The target is a Tox-REase-5 domain-containing protein from Pyxidicoccus fallax, possibly a single domain of it.

Target sequence: MTSRSVGGGGGGGSAKPPTAQGPGKWVSKKPAGSAESQRYQQQVTGRPASEVYMVNDVEYDGFSPHQVLLEAKGEQYQQFFDADGIPLPWFARGEGFKGLMEQARRQSQLAERLGLPLEWHVAEAHTTLAFEQLFKQAGLKNIQVVHVPLRPKR

Starting minibinder sequence: NHDEKIGRLQKKLYKLLMKKFEKAVEKYGNLSYEEFKKLMKKHYKKFLKIAKKFIEKKFAEEDKEEVLKVIKRILKRKLEELLELKEEEEQ

Modelled complex:
Amino acid sequence: MTSRSVGGGGGGGSAKPPTAQGPGKWVSKKPAGSAESQRYQQQVTGRPASEVYMVNDVEYDGFSPHQVLLEAKGEQYQQFFDADGIPLPWFARGEGFKGLMEQARRQSQLAERLGLPLEWHVAEAHTTLAFEQLFKQAGLKNIQVVHVPLRPKR
Amino acid sequence: NHDEKIGRLQKKLYKLLMKKFEKAVEKYGNLSYEEFKKLMKKHYKKFLKIAKKFIEKKFAEEDKEEVLKVIKRILKRKLEELLELKEEEEQ
């Protein structure tokens, strides 16, 4: 059960949320990706992988108590880049890369309009470098890429 | 097509290797940093041998060198990451 409610009385355009209510809402969604990707999403957001934060028609993995829009990218991405952080040919030409960049563009544009910070938490150090280069080259200057390793299972 | 096949094989190998690291951490995670480091380095070398065999058997000749470069980098970085996390836990 989330502490957020769409009908909870927040959402006036002029009112600053007192508790991280924000401009969006938490929405239940069938979790995507591997068990490991879902575990990383939970690590980043502090919520089940079945919960995402929707603002208009743009999906984020979460929204922090510090008013930061969050995206979690687990341990599957470094394999797609060469030593210099350039997408490998078989990734660059595929739908996975196109989808990644479209997600980044939509999230970046809305976060900029809202005046909210956007962080991509990335499990793999090499992916961090690759994403920073990709986003810079694409003109997406408001995505802060944060390297946070996936914690081992206990 | 060729890109899709390389991608599928690479993802399969990546997933296999990450699972092997996960199992090794579960087995040795309670050891001291120095014992953990010694055993994880031993397993890293074993995982590299497994990766080389998989690449030799499954990938087309023209793809082997680039895939091996990618996988070697991944294995080295994963080992380093796990050692760093273990060291931080013991501080």

All structures and binding effects here are predictions drawn from computer-modeled interfaces, not measurements.

Round 1 makes the replacement E22P in the starting design, and the variant is predicted to engage the target far less strongly. Binder E22, in the first helix, forms a salt bridge with target K153. With proline there, the binder has no reliable modeled placement. Proline carries no charge and lacks the backbone NH that a helix uses for hydrogen bonding, so the cause could be the missing salt bridge, a distorted helix or both. The starting design stays the best so far.

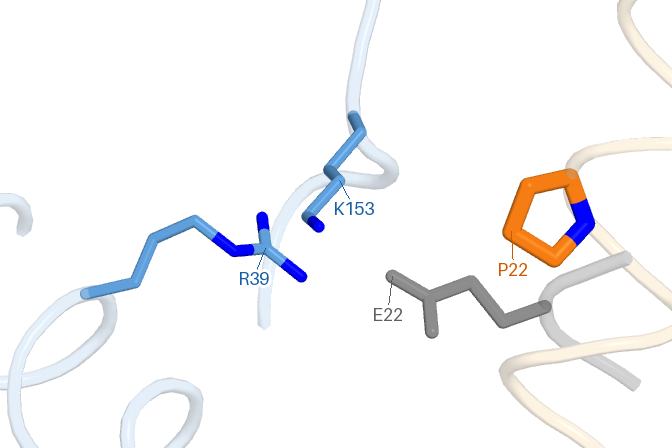
E22P laid onto the earlier design's pose near target R39 and K153, with the old side chain gray, the new one orange and target residues blue. Throughout, dashed lines are the polar contacts of just the one model drawn; the text goes by what most predictions agree on, which may be fewer bonds.

What D3E and I6E produce together in round 2 is much weaker predicted binding. Near the start of the first helix, binder D3 and I6 both rest against target W90, and D3 also pairs with the positive charge of target R93. The variant's position on the target is too uncertain to assign contacts. A charged glutamate is plausibly a poor substitute for isoleucine against a tryptophan ring, but the effects of the two replacements cannot be separated. Neither is kept.

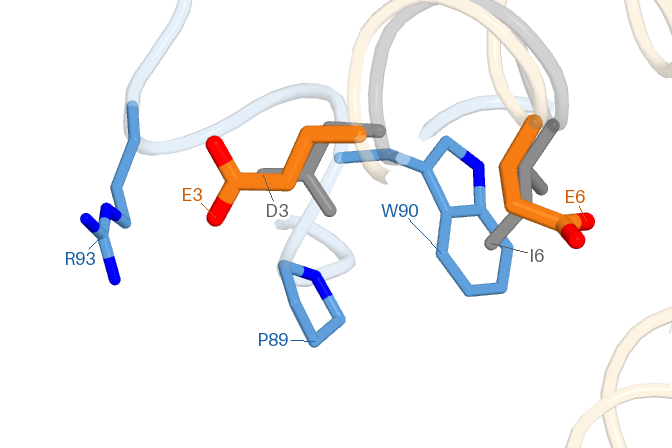
D3E and I6E, shown with target P89, W90 and R93.

Round 3 tries D3T alone, which makes the predicted interaction far weaker than that of the best design so far. Binder T3 still touches target W90, but a neutral side chain cannot keep the salt bridge to target R93. Elsewhere, binder R73 loses contact with target A83. The result suggests that touching the tryptophan is not enough at position 3 and that the charge pair matters. D3 stays.

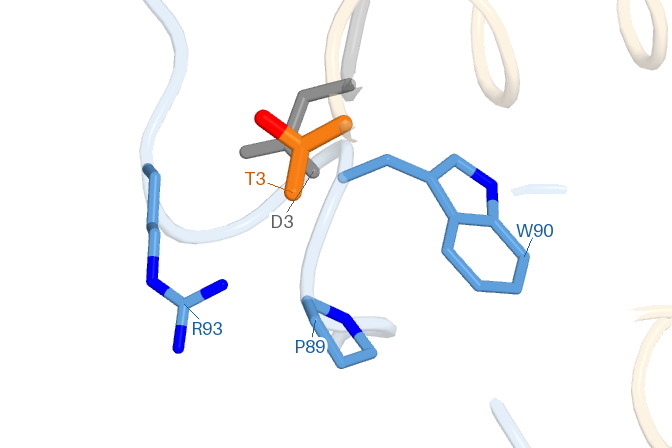
D3T, shown with target P89, W90 and R93.

When L85A is modeled in round 4, the complex is greatly destabilized. Binder L85, late in the third helix, lies against target P149 and P152, whose rings offer a nonpolar surface. The alanine variant has no dependable binding pose. Alanine suits a helix well, so the likelier explanation is that its methyl group is too short to cover the prolines. Leucine is retained.

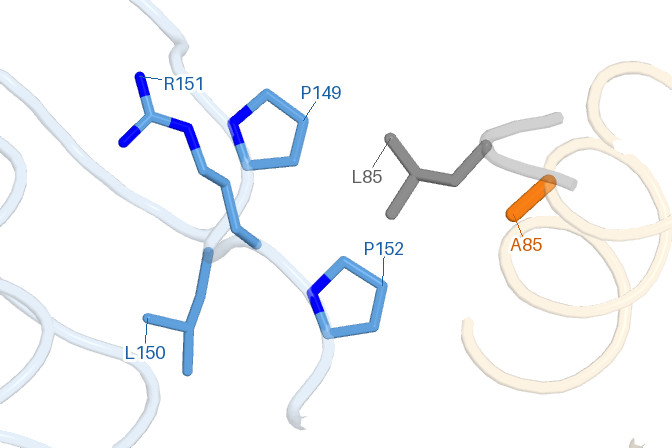
L85A, shown with target P149, L150, R151 and P152.

In round 5, the V67M and I74H variant is predicted to engage the target less strongly than the best design so far. Both positions lie in the third helix. Binder M67 touches target W90 as valine does. Binder H74 keeps the isoleucine's contacts with target Q78 and Q79 and adds a hydrogen bond to the Q78 backbone.

Other contacts appear too, including a salt bridge from binder E22 to target R39, while binder Y14 stops resting on target Q78 and binder E66 leaves target L88. The larger side chains may shift how the helices sit, but the contacts do not clearly explain the decline. Both replacements are dropped.

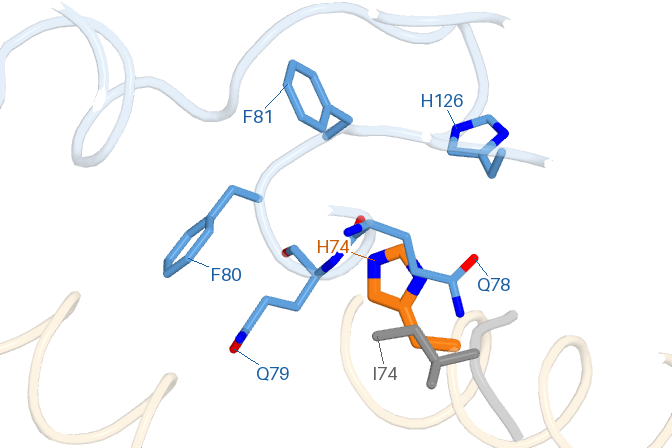
I74H, shown with target Q78, Q79, F80, F81 and H126.

Round 6 combines D3E with I6N, and the result is much weaker predicted binding. Binder E3 preserves the salt bridge to target R93, and both E3 and N6 touch target W90. Further along, binder E66 loses W90 and comes close to the like charge of target D82, while binder Y14 and R73 lose target Q76 and A83, respectively.

Keeping the salt bridge is evidently not sufficient. A polar residue at position 6 may suit the tryptophan poorly, as round 2 also suggests, but both rounds include D3E, so the longer acid could equally be responsible. The starting design stands.

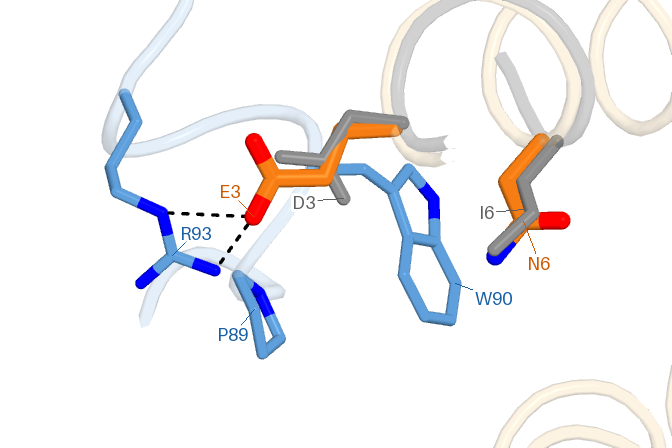
D3E and I6N, shown with target P89, W90 and R93.

Relative to the best design so far, K78Q and E89L in round 7 make the predicted interaction far weaker. In the third helix, binder K78 forms a salt bridge with target E75, while binder E89 has no consistent partner. The variant cannot be placed on the target with confidence. Target E75 also lies near the acidic binder E81, so removing the lysine may both break a charge pair and leave a repulsion uncompensated. A contribution from E89L cannot be excluded, and neither replacement is carried forward.

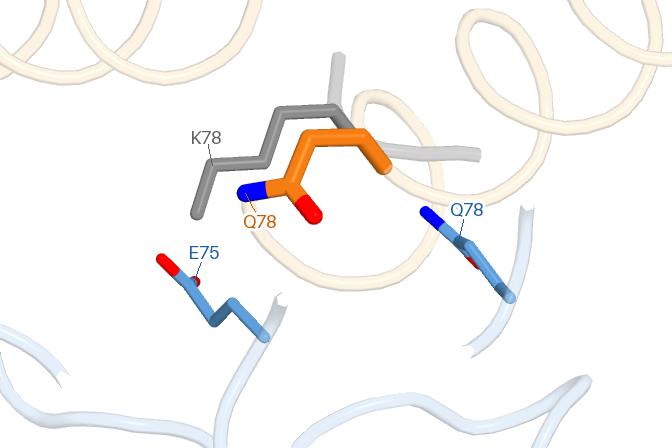
K78Q, shown with target E75 and Q78.

When E81D and L85K are modeled in round 8, the complex is destabilized. Beforehand, binder E81 touches target P149 despite being near the like-charged target E75, and binder L85 covers target P149 and P152. Neither D81 nor K85 holds a steady contact. The first helix is also affected, as binder Q10 no longer lies against target W90 and binder Y14 loses target E75 and Q76. Any relief from shortening the acid seems to be outweighed by lost packing, although the share of each replacement is unknown. Both are set aside.

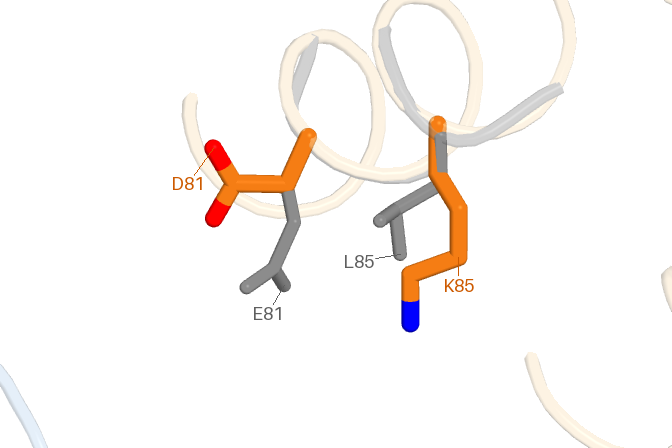
E81D and L85K, with the old binder laid onto the new pose and no target residue near enough to be drawn.

In round 9, the Y14F and I74T variant is predicted to engage the target more strongly than the best design so far. Binder Y14, in the first helix, lies along target E75, Q76, Q78 and Q79 and forms hydrogen bonds to target Q78 and E124. F14 lacks the hydroxyl for those bonds and touches only E75 and Q79. Binder T74, smaller than isoleucine, keeps target Q78 but lets go of Q79.

The new contacts are elsewhere: binder Q10 reaches target F80, and binder R77 settles against target Q78 and hydrogen-bonds to target H126. A smaller residue at 74 may let its neighbors sit closer, but this round cannot assign the gain to either replacement. Both are carried forward in the new best design so far.

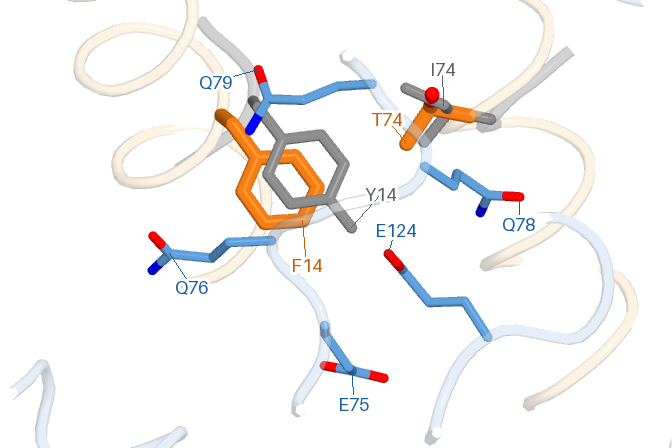
Y14F and I74T, shown with target E75, Q76, Q78, Q79 and E124.

What T74P and L85K produce in round 10 is far weaker predicted binding. Binder T74 contacts target Q78, and binder L85 contacts target P149 and P152, but the variant yields no trustworthy arrangement of the two proteins. A proline in the middle of the third helix probably disrupts it, and lysine again puts a charge where leucine meets nonpolar rings. Either could account for the loss, and the round 9 design stays.

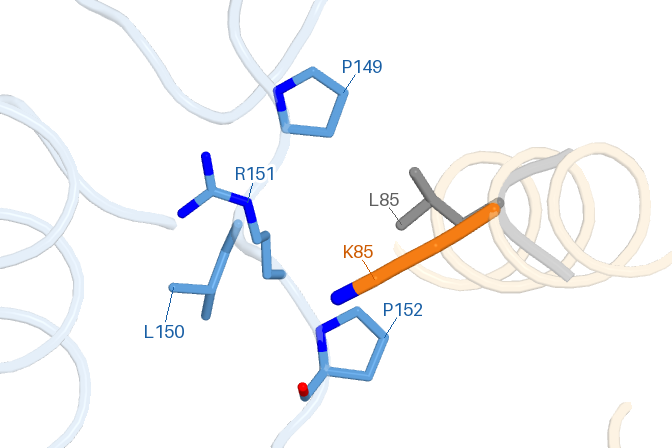
L85K laid onto the earlier design's pose, with target P149, L150, R151 and P152.

Round 11 introduces E66N and E89M, which make the predicted interaction much weaker than that of the best design so far. Binder E66, early in the third helix, lies against target L88 and W90. At the other end of that helix, binder E89 forms a salt bridge with target R154 in this design. The variant's pose is unresolved. Asparagine is shorter and less favorable in a helix than glutamate, and methionine cannot form a charge pair, so both ends may lose their hold. Both glutamates are kept.

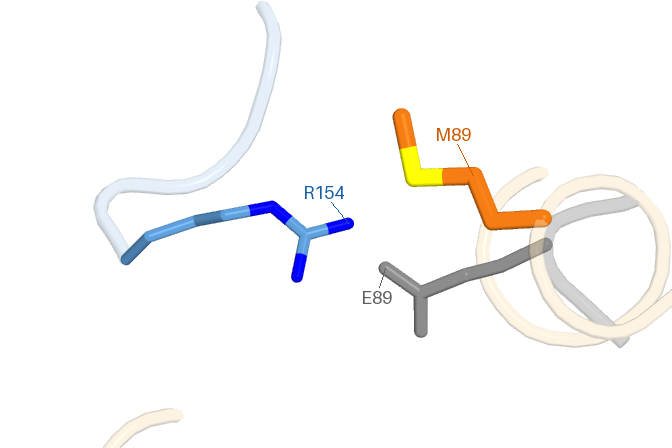
E89M laid onto the earlier design's pose, with target R154.

When R77Y is modeled in round 12, the complex is stabilized. Binder R77, in the third helix, touches target Q78 and H126 and hydrogen-bonds to the histidine. Y77 touches the same residues without that bond. As the only replacement, it accounts for the gain, probably because a flat, rigid ring fits against these side chains better than a flexible, charged arginine. This variant becomes the best design so far.

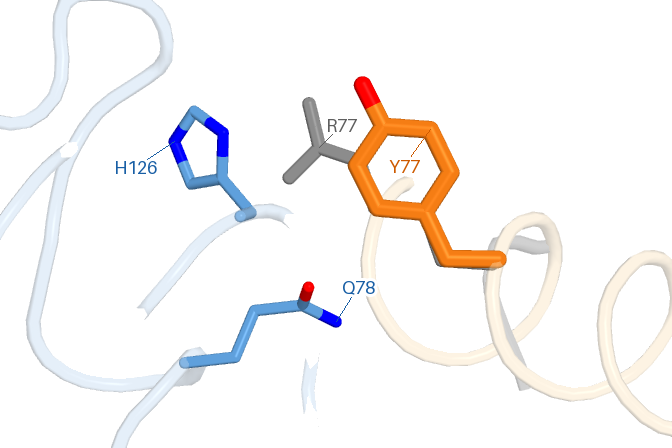
R77Y, shown with target Q78 and H126.

In round 13, the T74Q and L82V variant is predicted to engage the target far less strongly than the best design so far. In that design, binder T74 only grazes target Q78 and Q79. Q74 lies against both and hydrogen-bonds to Q78. Further down the third helix, binder L82 brushes target P152, a contact that V82 does not maintain.

Packing is also lost between binder Q10 and target W90, binder F14 and target E75, and binder E81 and target P149. As in round 5, a longer polar residue at 74 gains a hydrogen bond while contacts elsewhere are lost. This hints at limited room, although L82V may contribute. Neither replacement is kept.

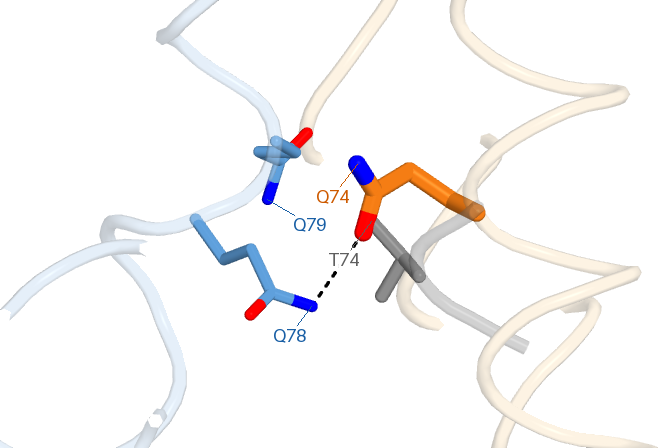
T74Q, shown with target Q78 and Q79.

Round 14 tries T74V alone, and predicted binding is essentially unaltered. Valine has nearly the shape of threonine, with a methyl group in place of the hydroxyl. Binder V74 makes fuller contact with target Q78 and Q79, but with no clear benefit, which suggests that this position accepts a small branched side chain whether polar or not. The best design so far keeps T74.

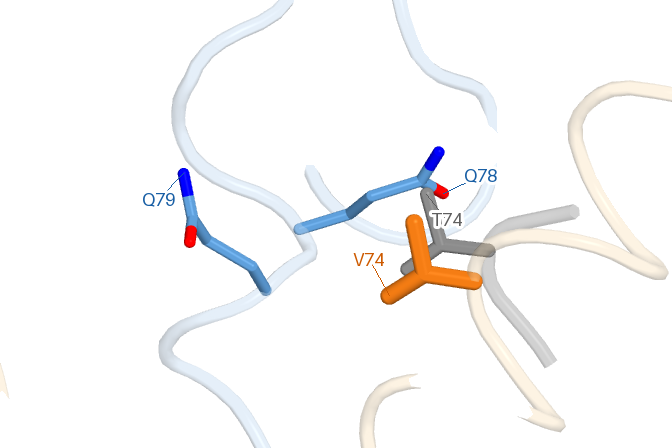
T74V, shown with target Q78 and Q79.

Relative to the best design so far, K58N in round 15 makes the predicted interaction neither appreciably stronger nor weaker. Binder position 58 lies in the second helix, and neither lysine nor asparagine there contacts the target consistently. This fits a position away from the interface, and the replacement is not adopted.

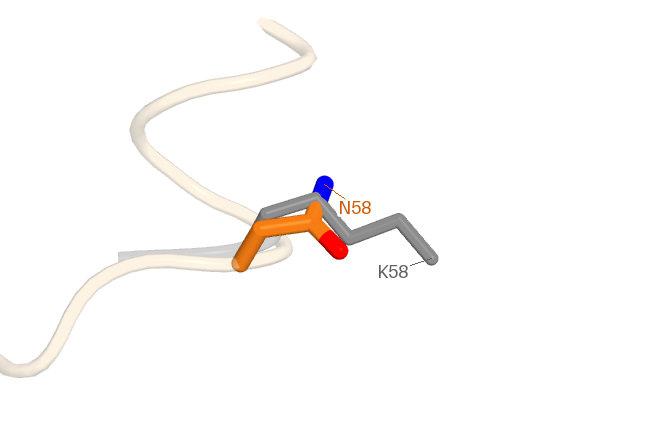
K58N, with no target residue near enough to be drawn.

When F14Y and T74V are modeled together in round 16, the complex is stabilized. Binder F14 touches target E75, Q76 and Q79. Y14 gives up E75, keeps the other two and restores the hydrogen bonds to target Q78 and E124. Binder V74 rests on target Q78, where threonine makes only light contact, and binder E22 gains a salt bridge to target R39.

Since T74V alone changes little in round 14, the tyrosine is the likely source of the gain, possibly in cooperation with valine. That in turn suggests that the improvement in round 9 owes more to shrinking residue 74 than to removing the hydroxyl at 14. Both replacements are kept.

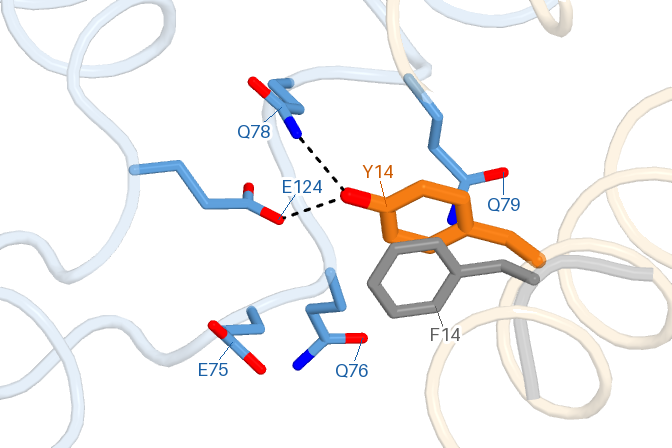
F14Y, shown with target E75, Q76, Q78, Q79 and E124.

The round 16 design is the best overall. It differs from the start only by I74V and R77Y, has a confidently modeled interface and is predicted to bind far more strongly.

Final sequence: NHDEKIGRLQKKLYKLLMKKFEKAVEKYGNLSYEEFKKLMKKHYKKFLKIAKKFIEKKFAEEDKEEVLKVIKRVLKYKLEELLELKEEEEQ

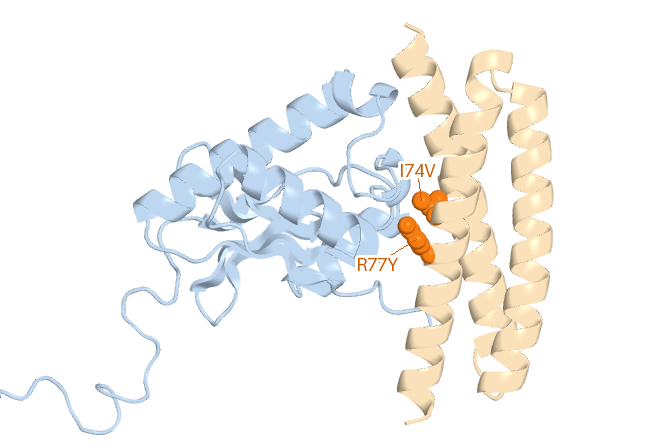
The whole final complex, with the target pale blue, the binder pale orange and the side chains that differ from the start as orange spheres.

The predictions favor a binder that meets this target with its first and third helices. Target W90 is surrounded by binder D3, I6, Q10, E66 and V67, and the favored arrangement keeps aspartate at 3 to pair with target R93 and, less certainly, a nonpolar residue at 6. Around target Q78 and Q79, the predictions favor tyrosine at 14 to hydrogen-bond with target Q78 and E124, a small branched residue such as valine or threonine at 74, and tyrosine at 77 against target Q78 and H126. At target P149, they favor a sizable nonpolar side chain such as leucine at binder position 85.

The favored design also keeps binder E22 opposite target R39 and K153, and binder K78 opposite target E75, although neither charge is tested cleanly on its own. The predictions argue against proline in the contacting helices, a neutral threonine at 3 and shortening residue 85. With less certainty, because they come from paired replacements, they also argue against lysine at 85, polar residues at 6 and long polar residues at 74, even when these add a hydrogen bond.